Target, an HTH-like domain-containing protein from Alphaproteobacteria: MAFEALVLGLRELHSEAPKGEKVTAIHLFGIRYSAELSTFTMSDLSKIAENAGLSPKYGTEIRKMVRLSRYVEEKIK

Starting binder, a nanobody: DVQLVESGGGLVQPGGSLRLSCAASESLARYPMMAWYRQGPGEQRELVAVILGGRITAYADSVKGRFTISRDNAKNMVYLLMSNLRPEDTAVYYCNRWNGTPWGQGTQVTVSS

The site is a mostly helical surface with two parts. One runs from the target's Met1 through the hydrophobic Ala2, Ala5, Leu6 and Leu8 to the acidic Glu12 and Glu16, and faces mainly the binder's CDR2 loop. The other includes the target's Tyr33, Glu36 and Thr39, and faces mainly CDR1 and CDR3. Residues are numbered sequentially along each chain, without an antibody numbering scheme. All structures and binding changes here are computed, not measured.

## Design 1: Leu52Val

The Leu52Val variant's affinity is estimated to be far lower than that of the running best, which for now is the starting binder. Leu52, in CDR2, rests against the target's Ala5, Leu6 and Tyr33. With valine, no reliable pose emerges. The shorter side chain may fail to span this hydrophobic patch.

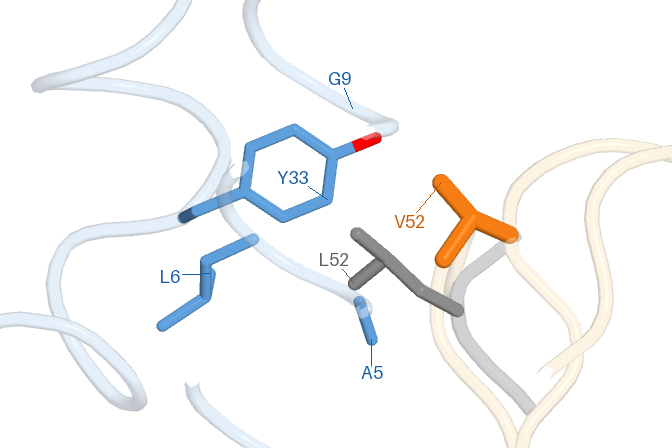
Leu52Val beside the target's Ala5, Leu6, Gly9 and Tyr33, with the old side chain gray, the new one orange and target residues blue. Dashes in these pictures mark polar contacts in a single prediction; the text goes by what most predictions agree on, which may be fewer bonds.

## Design 2: Pro32His

With Pro32His, predicted binding improves. In CDR1, proline lies against the target's Tyr33 and Glu36. Histidine keeps the Tyr33 contact, packs against the target's Arg32 and hydrogen-bonds to that residue's backbone. It also makes a backbone hydrogen bond to Glu36, plausibly using the amide hydrogen that proline lacks. His32 is carried forward.

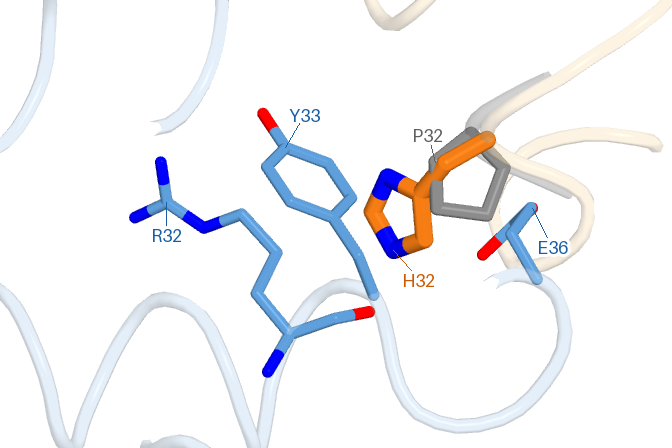
Pro32His with the target's Arg32, Tyr33 and Glu36.

## Design 3: Ile56Leu

The binder with Ile56Leu is expected to bind less tightly than the running best. Isoleucine at this CDR2 position contacts the target's Ala5 and Leu8, while leucine contacts Leu8 and Glu12. The two are isomers, so shape probably matters: moving the branch trades a nonpolar neighbour for a charged one.

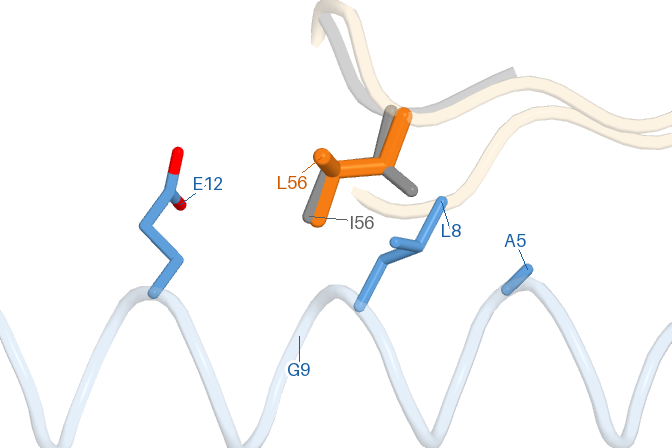
Ile56Leu with the target's Ala5, Leu8, Gly9 and Glu12.

## Design 4: Leu52Ser

Leu52Ser has a much lower estimated affinity than the running best. As with valine, the complex cannot be modelled with confidence. Serine is small and polar, a poor substitute for leucine against the target's Ala5, Leu6 and Tyr33.

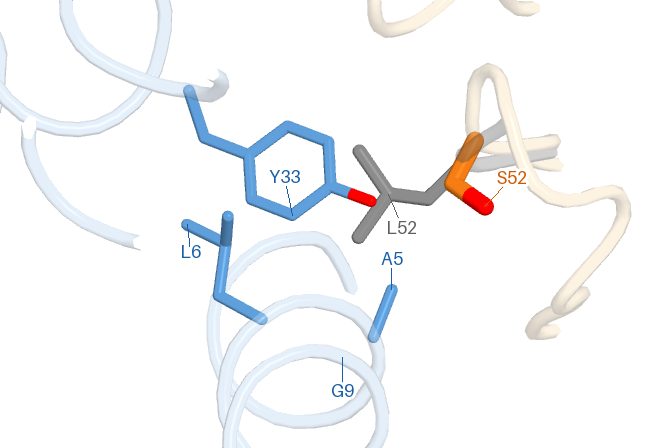
Leu52Ser, laid onto the earlier design's pose, with the target's Ala5, Leu6, Gly9 and Tyr33.

## Design 5: Tyr31Asn

With Tyr31Asn, predicted binding deteriorates. Tyr31, in CDR1, only grazes the target's Glu36, whereas asparagine settles against the target's Arg32. Over in CDR3, the binder's Trp98 loses its hydrogen bond to the target's Thr39, and Asn99 loses its packing there. Those distant losses may outweigh the local gain.

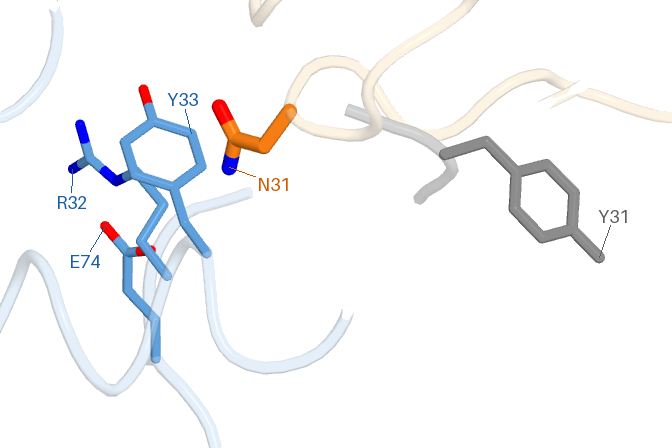
Tyr31Asn, with the old binder laid onto the new pose, near the target's Arg32, Tyr33 and Glu74.

## Design 6: Arg55His

Arg55His should give tighter binding than the running best. Arginine at this CDR2 position forms a salt bridge with the target's Glu12, and histidine replaces it with a hydrogen bond. The contacts alone don't explain the gain, though a shorter, less flexible side chain may be easier to hold in place. His55 is kept.

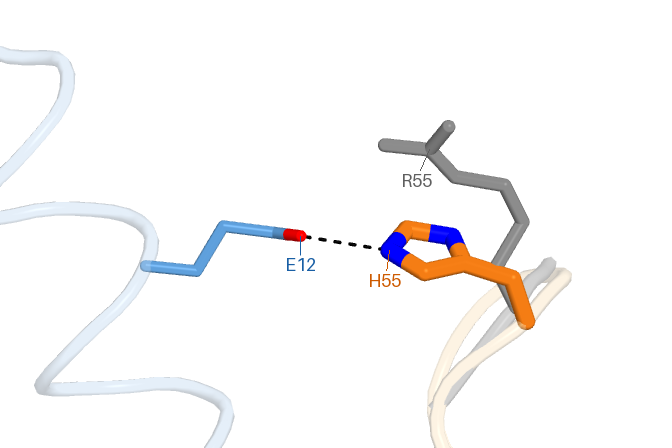
Arg55His with the target's Glu12.

## Design 7: His32Pro

Reverting with His32Pro lowers the estimated affinity relative to the running best. Proline again lies against the target's Tyr33 and Glu36, but the packing on Arg32 and the backbone hydrogen bond to Glu36 disappear. Histidine's predicted advantage therefore holds with His55 present too.

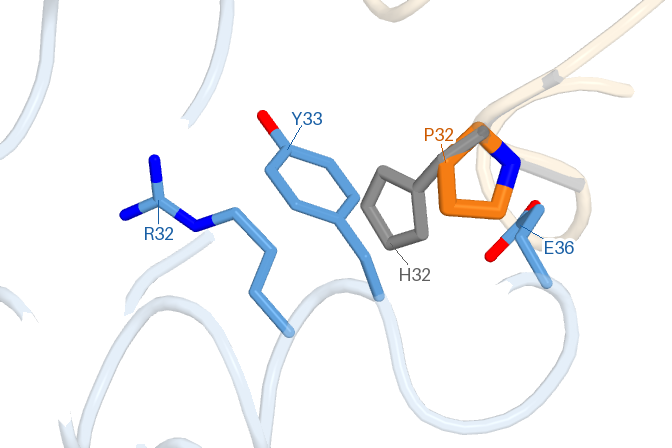
His32Pro with the target's Arg32, Tyr33 and Glu36.

## Design 8: Trp98Asn

With Trp98Asn, modelled binding deteriorates sharply. The large CDR3 tryptophan covers the target's Ala2 and Glu36 and hydrogen-bonds to Thr39, while asparagine hardly reaches the first two and loses the bond. The binder's Asn99 shifts from the target's Thr39 to Ala35, His32 loses its backbone bond to Glu36, and Ala60 leaves Met1. The ring seems to help seat the whole binder.

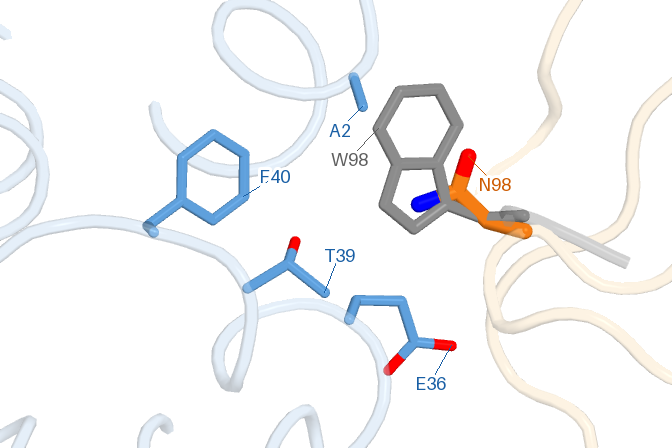
Trp98Asn with the target's Ala2, Glu36, Thr39 and Phe40.

## Design 9: Tyr31Thr

The Tyr31Thr binder should bind about as well as the running best, and the mutation is not kept. Threonine, like tyrosine, merely brushes the target's Glu36. The binder's Arg30 gains a hydrogen bond to the backbone of the target's Glu74 and packs against Ile76, with no clear benefit. Position 31 apparently does not need an aromatic ring.

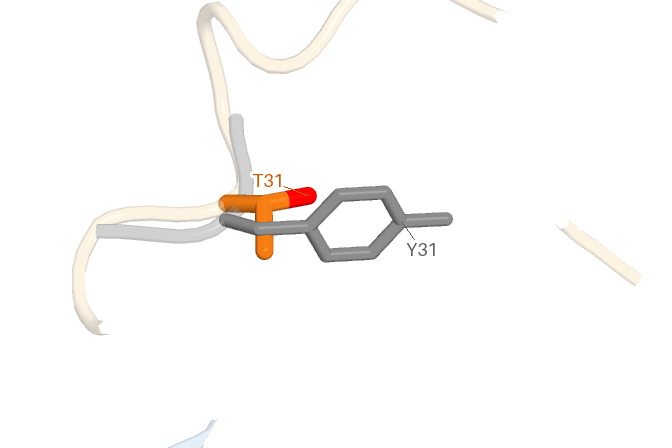
Tyr31Thr, with no target residue close enough to be drawn.

## Design 10: Trp98Pro

The Trp98Pro variant's affinity is estimated to be far below that of the running best. Proline makes no lasting contact with the target, giving up Ala2, Glu36 and Thr39, and the binder's Asn99 also comes off Thr39. Proline has neither tryptophan's reach nor its hydrogen-bond donor.

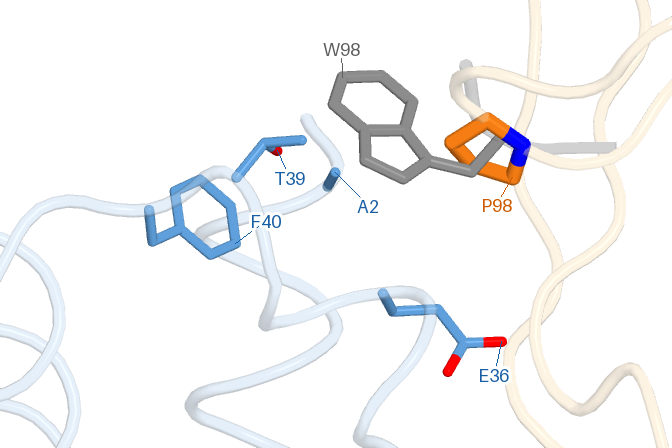
Trp98Pro with the target's Ala2, Glu36, Thr39 and Phe40.

## Design 11: Tyr59Leu

With Tyr59Leu, predicted binding is essentially unchanged. Both side chains at this CDR2 position only skim the target's Met1, so there seems little to gain or lose. Tyr59 stays.

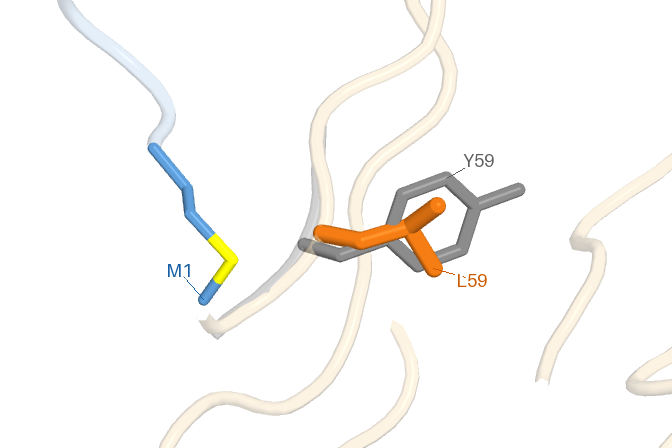
Tyr59Leu with the target's Met1.

## Design 12: Ala58Val

The binder with Ala58Val is expected to bind more tightly than the running best. Alanine, in CDR2, reaches only the target's Met1, while valine also packs against Glu4 and Ala5. Its two extra carbons probably fill spare room at the start of the helix, enough to offset the binder's Ala60 losing contact with Met1. Val58 joins His32 and His55.

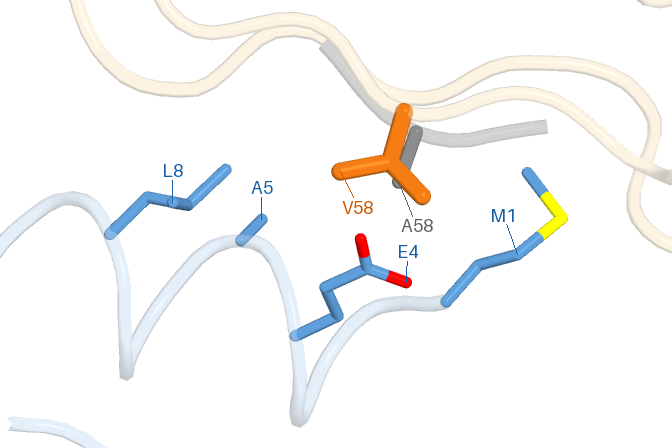
Ala58Val with the target's Met1, Glu4, Ala5 and Leu8.

## Design 13: Trp98Pro with Val58 in place

Trp98Pro, now made on the Val58 design, has a lower estimated affinity than the running best. Again proline fails to replace tryptophan's contacts with the target's Ala2, Glu36 and Thr39. The drop is milder than before, and this time the binder's Asn99 does not lose its contact with Thr39, which may be part of the reason.

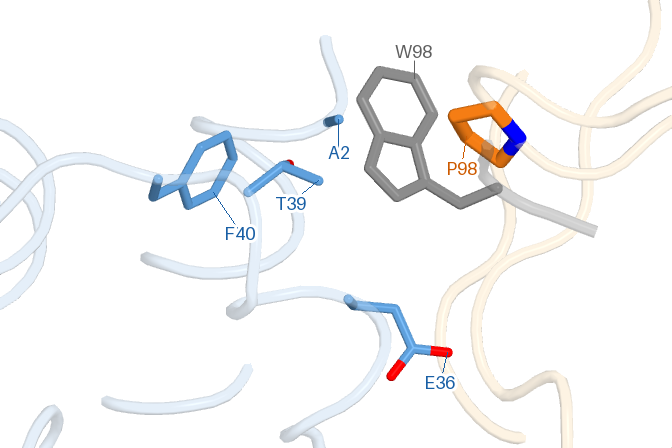
Trp98Pro with the target's Ala2, Glu36, Thr39 and Phe40.

## Design 14: Ile56Gly

With Ile56Gly, predicted binding falls steeply. In the running best, Ile56 packs against the target's Leu8, which glycine scarcely touches. The interface rearranges: the binder's Leu52 picks up Leu8, and its Met33 trades the target's Ala2 for Ala5 and Tyr33. Both His32 and Met33 lose their backbone hydrogen bonds to Glu36, suggesting that Ile56 helps keep the binder in register.

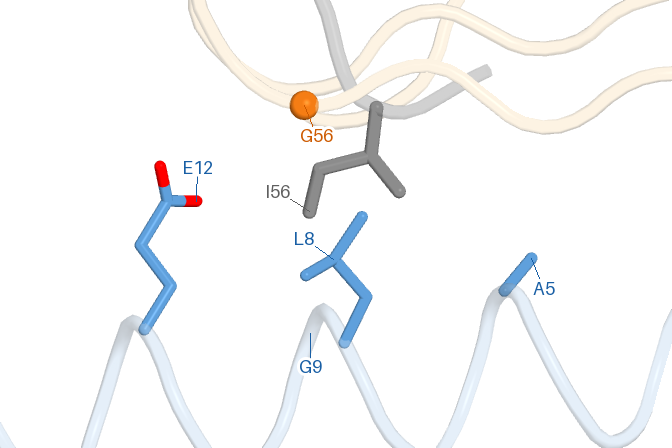
Ile56Gly with the target's Ala5, Leu8, Gly9 and Glu12.

## Design 15: Ile56Val

The Ile56Val binder should bind much more weakly than the running best. Valine keeps the contact with the target's Leu8 and even adds Ala5, so the contacts don't account for the loss. Together with leucine and glycine, it suggests that isoleucine's exact size and shape matter.

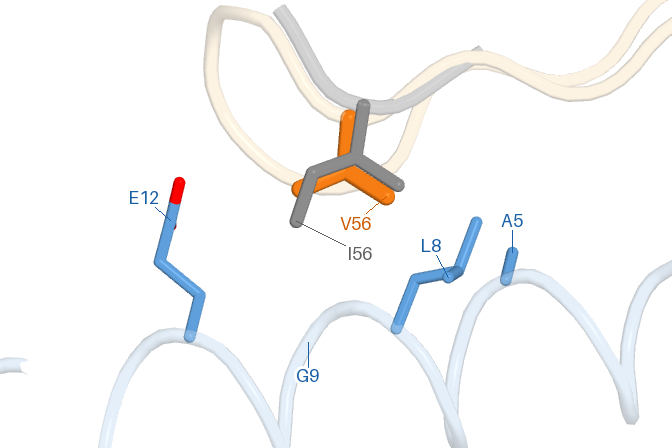
Ile56Val with the target's Ala5, Leu8, Gly9 and Glu12.

## Design 16: Val50Ile

The Val50Ile variant's affinity is estimated to be close to that of the running best. Valine at this CDR2 position sits against the target's Met1, and isoleucine extends to Ala2 as well. The extra carbon fits but brings no evident advantage, so Val50 remains.

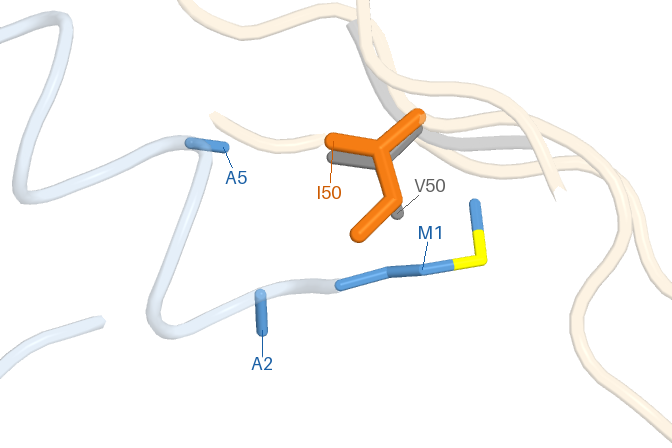
Val50Ile with the target's Met1, Ala2 and Ala5.

## Design 17: Leu52Phe

With Leu52Phe, computed binding deteriorates greatly. Phenylalanine meets the same target residues as leucine, Ala5, Leu6 and Tyr33, so lost contacts are not the explanation. Since smaller side chains also fare badly, this patch probably needs a close fit that a broad, rigid ring cannot give.

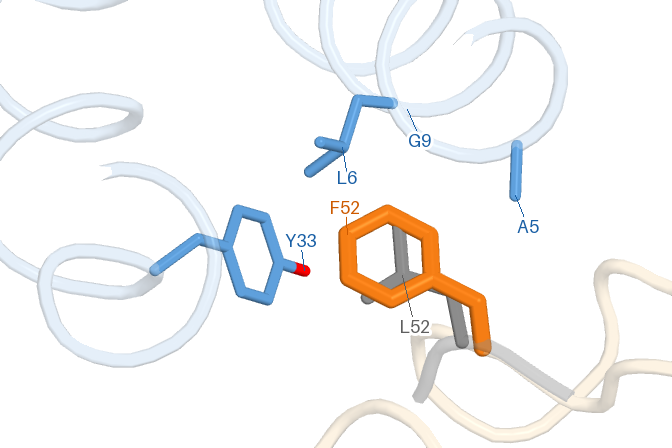
Leu52Phe with the target's Ala5, Leu6, Gly9 and Tyr33.

## Design 18: Tyr59Phe

The binder with Tyr59Phe should bind about as tightly as the running best. Removing the hydroxyl leaves the same glancing contact with the target's Met1, consistent with a peripheral position. The mutation is not kept.

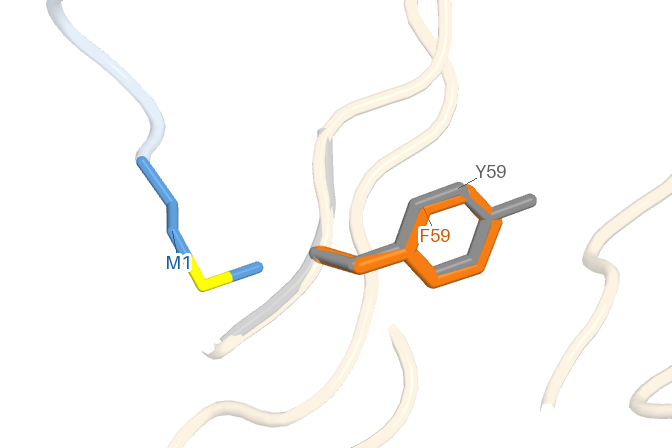
Tyr59Phe with the target's Met1.

## What this target wants

The best design overall is design 12, which carries Pro32His/Arg55His/Ala58Val. Its interface is modelled with confidence, and it is predicted to bind far better than the starting binder.

Its sequence: DVQLVESGGGLVQPGGSLRLSCAASESLARYHMMAWYRQGPGEQRELVAVILGGHITVYADSVKGRFTISRDNAKNMVYLLMSNLRPEDTAVYYCNRWNGTPWGQGTQVTVSS

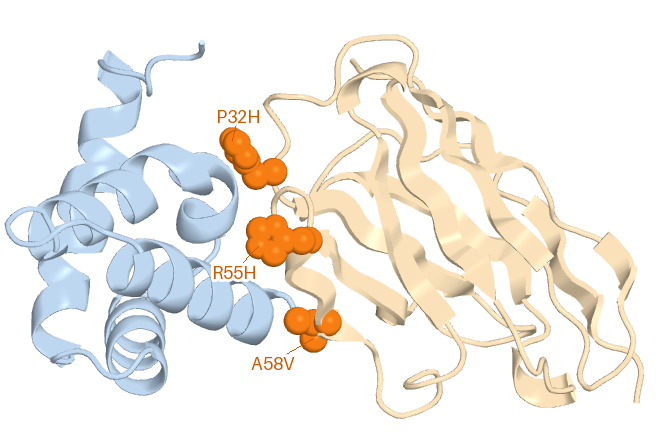
The whole final complex, with the target pale blue, the binder pale orange and the side chains that differ from the start as orange spheres.

Along the target's first helix, the predictions favor closely fitted aliphatic side chains on the binder: Leu52 against Ala5, Leu6 and Tyr33, Ile56 against Leu8, and Val58 against Met1, Glu4 and Ala5. The binder's Leu47 and Val50 also cover Met1. At position 55, they favor a histidine hydrogen-bonded to the target's Glu12 over a salt-bridging arginine.

Around the target's Glu36, they favor rings combined with hydrogen bonds. The binder's His32 packs against Arg32 and Tyr33 and makes a backbone bond to Glu36, as does Met33, which was never varied. The binder's Trp98 spans Ala2 and Glu36 and bonds to Thr39, with Asn99 alongside.

The predictions argue against shrinking Trp98, putting proline at 32 or asparagine at 31, and replacing Leu52 or Ile56, even with close chemical relatives. Threonine at 31, isoleucine at 50 and leucine or phenylalanine at 59 appear tolerated, but offer no predicted gain.